Client: The target is a bacterial carrier domain-containing protein: MQNAETANSELFKDVVQLIVEAVNLRGVDASTLTPETSLREGGLELDSIDILEIVVTIEHRYGVKIANAEDGKKHFRNLGSIAEFVRQHRVQP

The starting minibinder is: SEREKERALKLLKRAAEYILEDSDYYKEAKEKVKELINFFEENPDFIVEVAKELLKEVLEYLKNGKEKKLGSTDILLEVIKEFLN

The two are predicted to dock like this:
Amino acid sequence: MQNAETANSELFKDVVQLIVEAVNLRGVDASTLTPETSLREGGLELDSIDILEIVVTIEHRYGVKIANAEDGKKHFRNLGSIAEFVRQHRVQP
Amino acid sequence: SEREKERALKLLKRAAEYILEDSDYYKEAKEKVKELINFFEENPDFIVEVAKELLKEVLEYLKNGKEKKLGSTDILLEVIKEFLN
Repeated sequence: MQNAETANSELFKDVVQLIVEAVNLRGVDASTLTPETSLREGGLELDSIDILEIVVTIEHRYGVKIANAEDGKKHFRNLGSIAEFVRQHRVQP
Repeated sequence: SEREKERALKLLKRAAEYILEDSDYYKEAKEKVKELINFFEENPDFIVEVAKELLKEVLEYLKNGKEKKLGSTDILLEVIKEFLN
């Protein structure tokens, strides 16, 4: 049985792959992306339109919903926060 | 620029999807929205300026129908405001 760290790593990889596809990241090697990678400055440098597409894609793929724009800004800050949002809301603690 | 045209079309398509899912519109109005999107895909040179005018109308529509459209609709409103500024 895989441990929790391996399961979390596979979710992160799925989320990253989905994001790369959703916004057609050019010139970005997916293997260099980490949970700390920001969607904005210092990271992927995506604009708000790209981030909206990521939000919609994540909501659709995993059946999750953000509450509002502020909630979206909180959870869609970096790749790790997105994966954590999915983990928490997909399972419903 | 090509990026600006791409961004405009992408945002307009996203906004159109919210409108197309709204049951308040007549079937004919939804078909007109689809035709307009196809027109911009075929005529990209003017999409940025025309999309801005259309997005102003979409913004007013979404603000007036604010009752239960939270979540990603709320983000859409903010993105439209940023694009228009």

Consultant: Every structure and binding outcome here is a prediction from modelling, not a measurement.

Client: In the binder's fourth helix, I75 packs against target L52, V55, I66 and A69, while F83 grazes target I49. Would I75->Y with F83->S strengthen the predicted grip?

Consultant: No, it weakens it, and no reliable pose emerges. Tyrosine may crowd that hydrophobic patch, though serine also removes a nonpolar side chain.

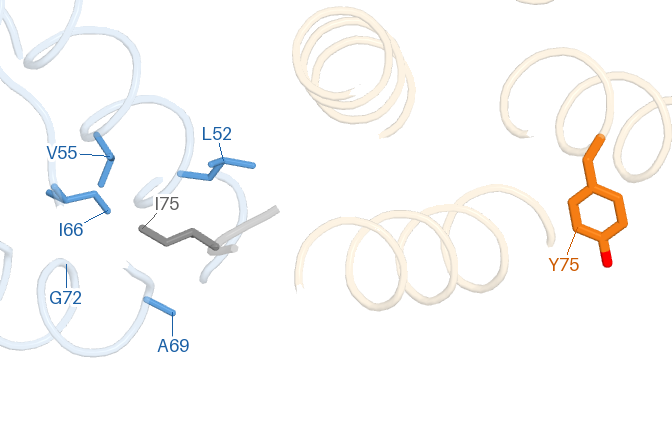
I75->Y overlaid on the parent pose near target L52, V55, I66 and A69, with old side chain gray, new orange and target blue. The close-ups each come from a single predicted structure, whose polar contacts are dashed; the description keeps to bonds found in a majority of the models.

Client: Binder D74 rests against target N68 and A69, while E78 touches A69 and salt-bridges target K73. True or false: D74->S with E78->D strengthens predicted binding.

Consultant: False; it gets weaker, with uncertain docking. Shortening both side chains and losing a charge may loosen this edge.

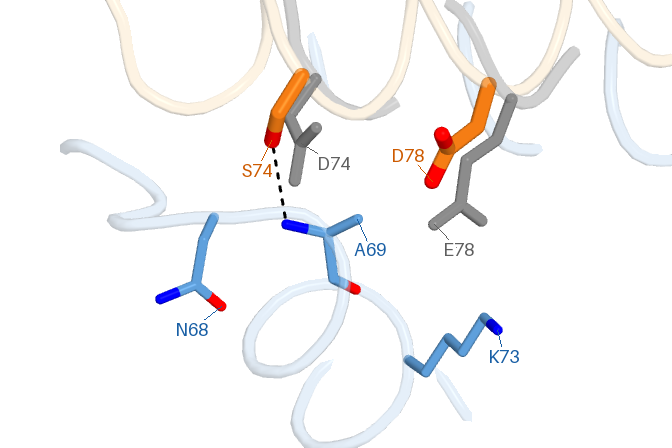
D74->S and E78->D beside target N68, A69 and K73.

Client: Describe how a design with D74->E, at that same edge, and F39->D, in helix two without steady target contact, compares with the parent sequence.

Consultant: It is predicted to bind more tightly and becomes the parent sequence. E74 touches target A69 and hydrogen-bonds to its backbone, plausibly through longer reach. D39 makes no lasting contact, and binder R7 stops packing against target D47. Neither change is isolated.

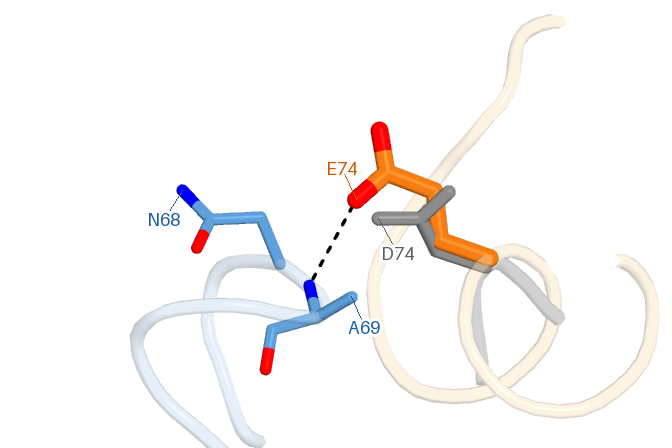
D74->E beside target N68 and A69.

Client: In helix one, R3 pairs with target D47, K10 touches I49 and pairs with D50, and Y18 contacts V56. Would R3->K, K10->L and Y18->W strengthen the grip?

Consultant: No, the predicted grip is far weaker, with no dependable pose. Disturbed salt bridges or tryptophan's bulk could be responsible.

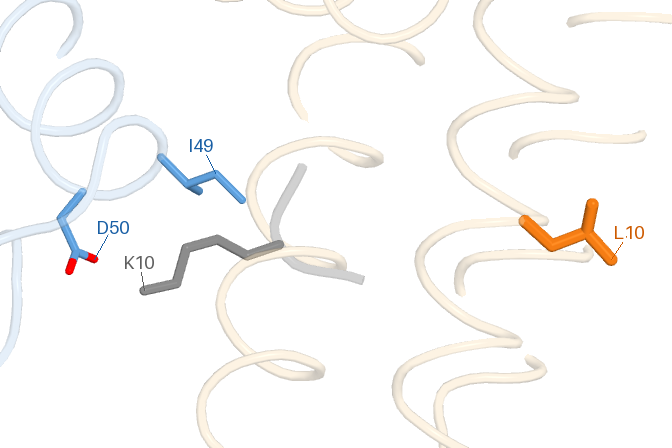
K10->L overlaid on the parent pose near target I49 and D50.

Client: True or false: K10->L, T73->Y and I75->L strengthen binding. Binder K10 meets target I49 and D50, T73 has no steady partner, and I75 fills the hydrophobic patch.

Consultant: True, predicted binding improves, and all three carry forward. L10 keeps target I49, while binder R7 gains a bridge to D50, perhaps compensating for the lysine. L75 contacts target L52, V55 and A69, and Y73 stays unengaged. Leucine appears to suit both nonpolar sites, though credit is shared.

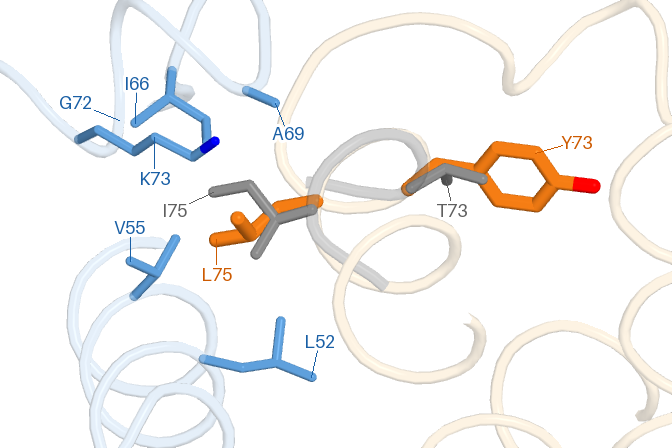
I75->L and T73->Y near target L52, V55, I66 and A69.

Client: In helix four, G71 hydrogen-bonds backbone to backbone with target A67, and L76 touches target L52. Describe how G71->Q with L76->V compares.

Consultant: It is predicted to bind far more weakly, without settling into place. A side chain at 71 may obstruct the close backbone approach, and valine may fall short of L52.

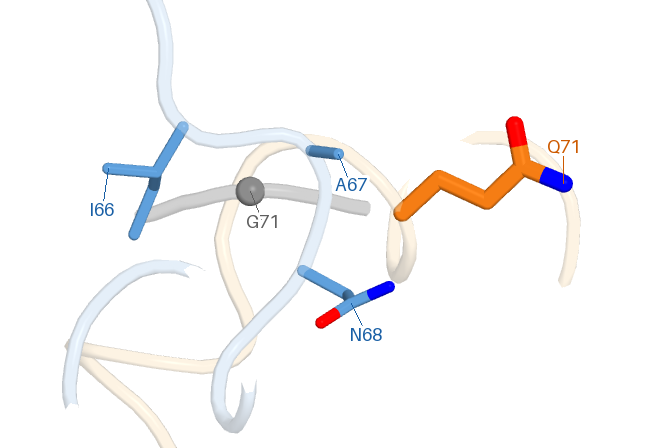
G71->Q overlaid on the parent pose near target I66, A67 and N68.

Client: Binder R14 bridges target E53 and touches V56, loop residue L70 brushes target A67, and E78 pairs with target K73 but lies near the target's like-charged E70. Would R14->V, L70->I and E78->V strengthen the grip?

Consultant: No, the predicted grip weakens greatly and the pose is unreliable. Valines can form neither salt bridge, a likely cost.

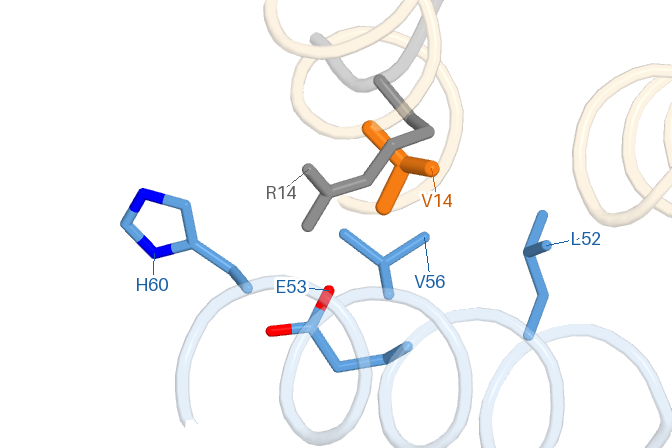
R14->V near target L52, E53 and V56.

Client: Binder L10 leans on target I49, and E82 hydrogen-bonds to target S48. True or false: L10->D with E82->D strengthens binding.

Consultant: False; predicted binding is much weaker, with doubtful placement. D10 would put negative charge near the target's acidic D50, and D82 may not reach S48.

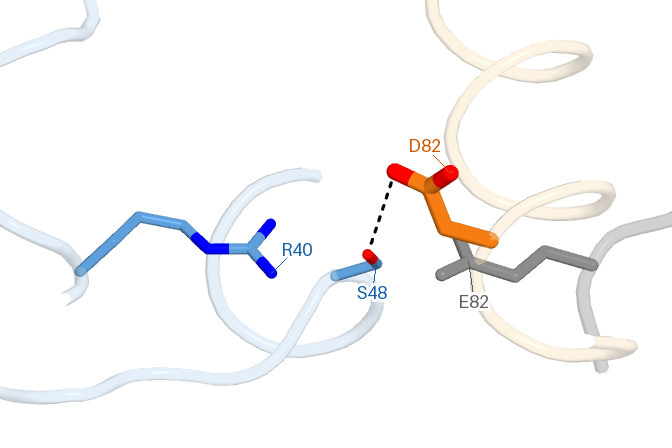
E82->D near target R40 and S48.

Client: Describe the design with E78->Q, V79->I and E82->S. Binder E78 pairs with target K73, V79 nestles against S48, I49 and L52, and E82 bonds to S48.

Consultant: It is expected to bind far more weakly, with no convincing pose. Glutamine lacks the charge, isoleucine may overfill the site, and serine may be too short.

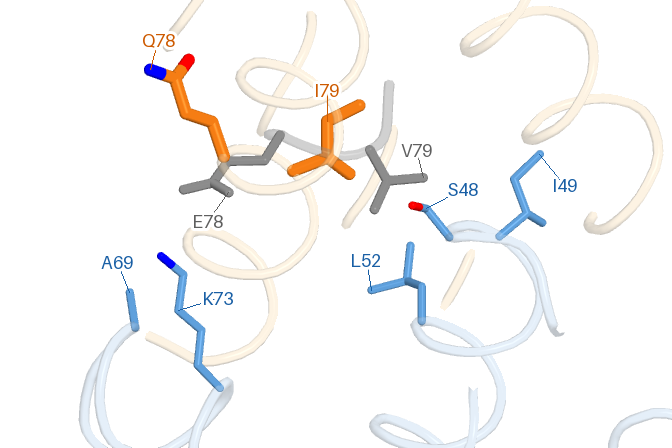
V79->I and E78->Q near target S48, I49, L52 and K73.

Client: Binder R3 pairs with target D47, and E82 with target S48. Would R3->L with E82->L strengthen the grip?

Consultant: No, the modelled grip is far weaker and the docking unresolved. Leucine's side chain offers neither charge nor hydrogen bonds, which probably explains it.

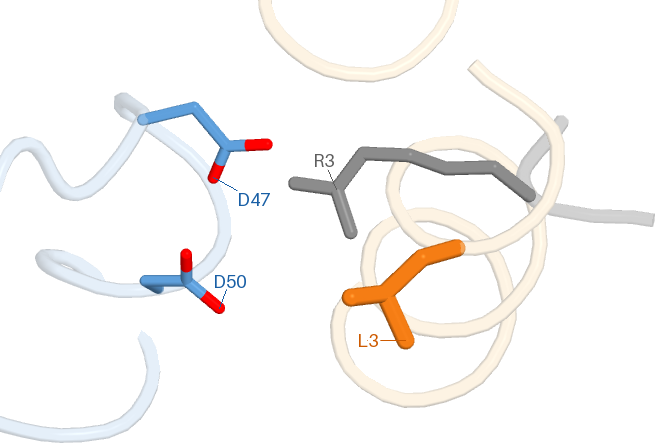
R3->L overlaid on the parent pose near target D47 and D50.

Client: Binder R7 bridges target D47 and D50 and touches I49, S72 hydrogen-bonds to target E59, and L75 occupies the hydrophobic patch. True or false: R7->P, S72->G and L75->W strengthen binding.

Consultant: False; predicted binding falls sharply, leaving no trustworthy pose. Proline removes the charge and can break helices, glycine loses the hydroxyl, and tryptophan may not fit.

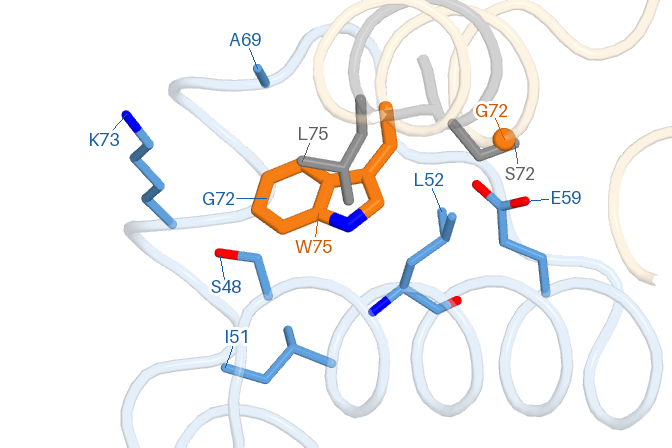
L75->W and S72->G near target L52, E59 and A69.

Client: Describe how R14->Y with L75->K compares. Binder R14 meets target E53 and V56, and L75 meets L52, V55 and A69.

Consultant: It is predicted to bind much more weakly, in no well-defined position. Tyrosine gives up the salt bridge, and lysine would probably bury a charge among nonpolar residues.

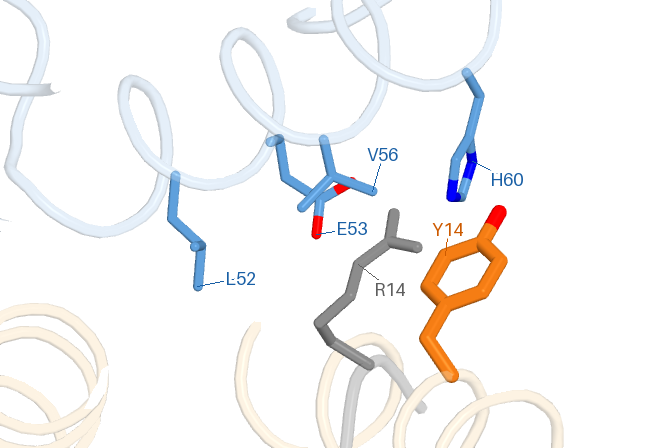
R14->Y overlaid on the parent pose near target L52, E53 and V56.

Client: Binder L10 and L11 both touch target I49, and E74 bonds to the target backbone at A69. Would L10->V, L11->V and E74->F strengthen the grip?

Consultant: No, the predicted grip is far weaker and the arrangement uncertain. Valines are shorter and less suited to helices, and phenylalanine cannot make that hydrogen bond.

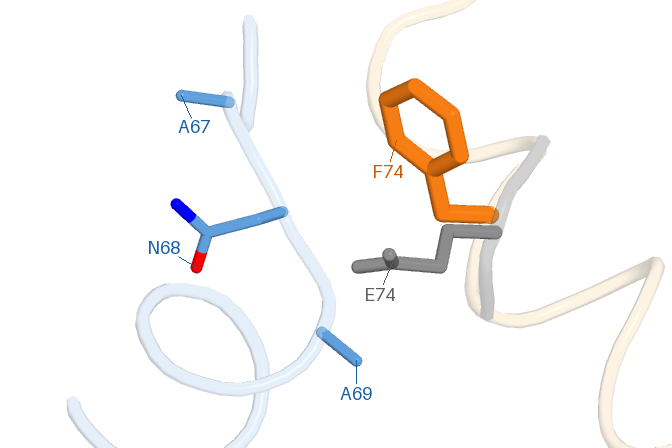
E74->F near target A67, N68 and A69.

Client: True or false: R14->L, G71->T and E74->H strengthen binding. The old residues engage target E53 and V56, the A67 backbone, and the A69 backbone, respectively.

Consultant: False; predicted binding drops steeply, without a credible pose. Three polar contacts are at risk together, so the cause cannot be singled out.

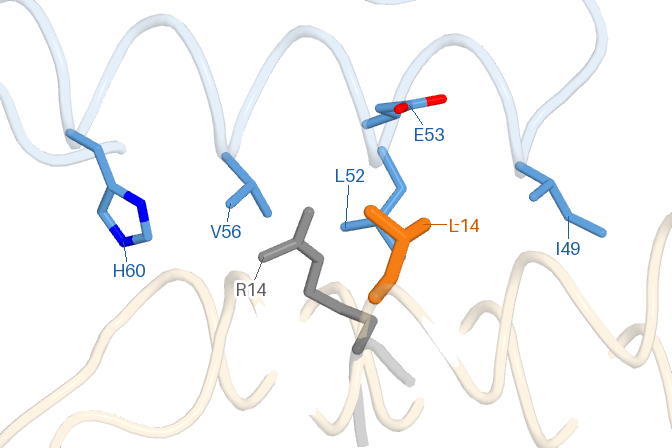
R14->L near target L52, E53 and V56.

Client: Describe the design with R14->L, E78->A and E82->R, whose old residues pair with target E53, K73 and S48, respectively.

Consultant: It is predicted to bind far more weakly, with unsettled docking. Losing two salt bridges and reversing the charge beside S48 probably spoils the electrostatic match.

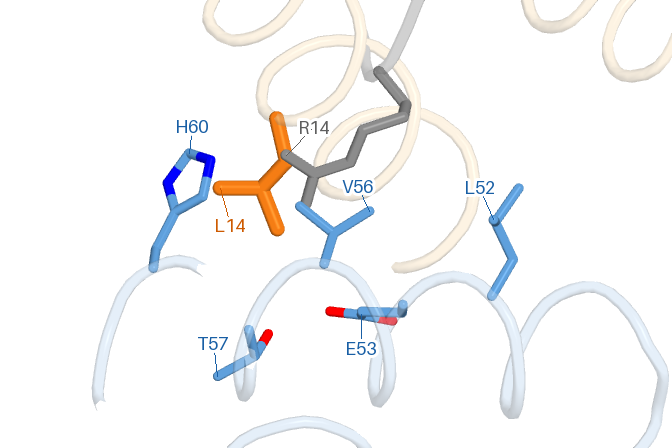
R14->L beside target E53, V56 and T57.

Client: Binder loop residues L20 and K69 have no regular target contact, while E78 pairs with target K73 near the target's E70. Would L20->D, K69->Y and E78->D strengthen the grip?

Consultant: Yes, the predicted gain is large, making this the parent sequence. D78 keeps the K73 bridge without the close approach to E70, possibly easing repulsion, and binder F83 now packs against target I49. D20 and Y69 make no steady contacts, so these cannot explain any contribution from them. E78->D lost earlier alongside D74->S, so context seems to matter.

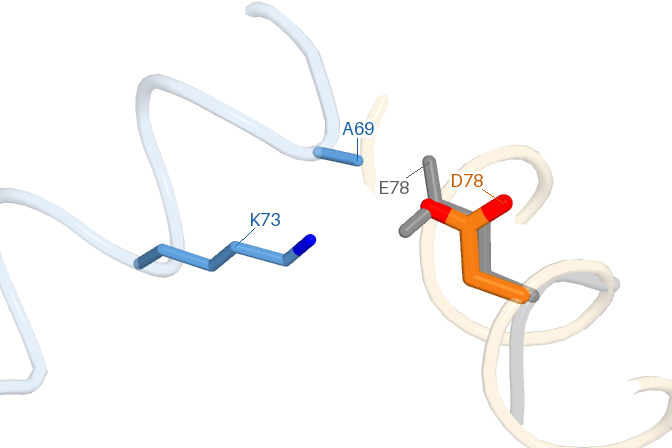
E78->D beside target A69 and K73.

Client: Binder L75 now contacts target L52, V55, I66 and A69, and E82 still bonds to S48. True or false: L75->W with E82->L strengthens binding.

Consultant: False; predicted binding is far weaker, with no reliable placement. Crowding in the patch and a lost hydrogen bond are both plausible causes.

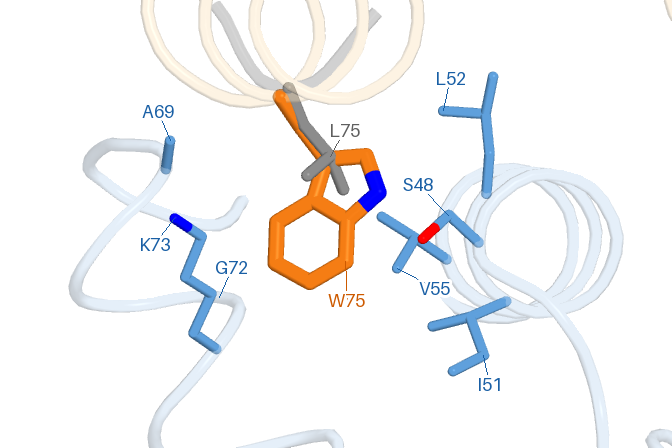
L75->W near target L52, V55 and A69.

Client: Binder R7 spans target D47, D50 and I49, while G71 skims target I66 through A69. Describe how R7->K with G71->I compares.

Consultant: It is predicted to bind far more weakly, and its pose is doubtful. Lysine may span two acids less well than arginine, and isoleucine may collide with the target loop.

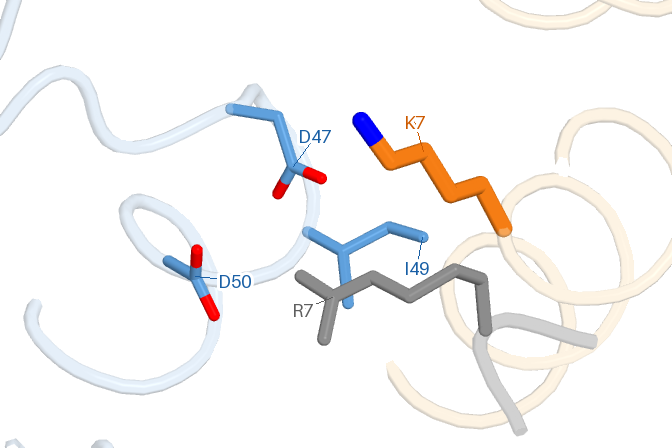
R7->K near target D47, I49 and D50.

Client: Which design is best overall?

Consultant: The one carrying K10->L, L20->D, F39->D, K69->Y, T73->Y, D74->E, I75->L and E78->D. It is predicted to bind far better than the start, with a confidently modelled interface: SEREKERALLLLKRAAEYIDEDSDYYKEAKEKVKELINDFEENPDFIVEVAKELLKEVLEYLKNGKEKYLGSYELLLDVIKEFLN

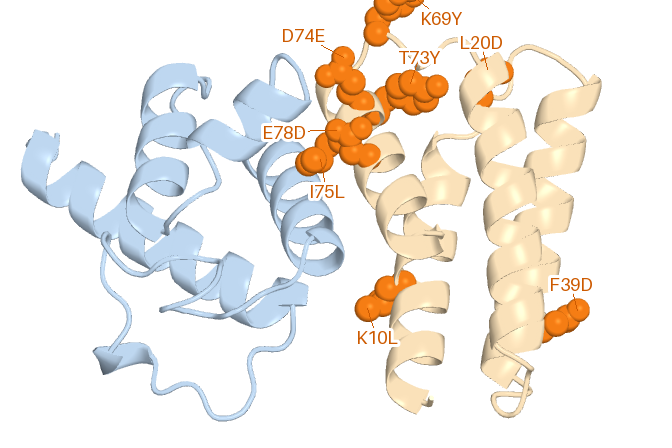
The final complex, with target pale blue, binder pale orange and changed side chains as orange spheres.

Client: What does this target want from a binder?

Consultant: The predictions favor two helices covering target I49, L52, V55, I66 and A69 with moderately sized nonpolar side chains: binder L11, L75, L76, V79 and F83. Around that core, they favor arginines at 3, 7 and 14 facing target D47, D50 and E53. Acids suit the other helix, with E74 at the target's A69 backbone, D78 at K73 and E82 at S48.

The predictions disfavor designs with large aromatics or charge at 75, any side chain tried at 71, an acid at 10, or replacements for those arginines or E82. Because the changes came in groups, these single-position preferences remain inferences.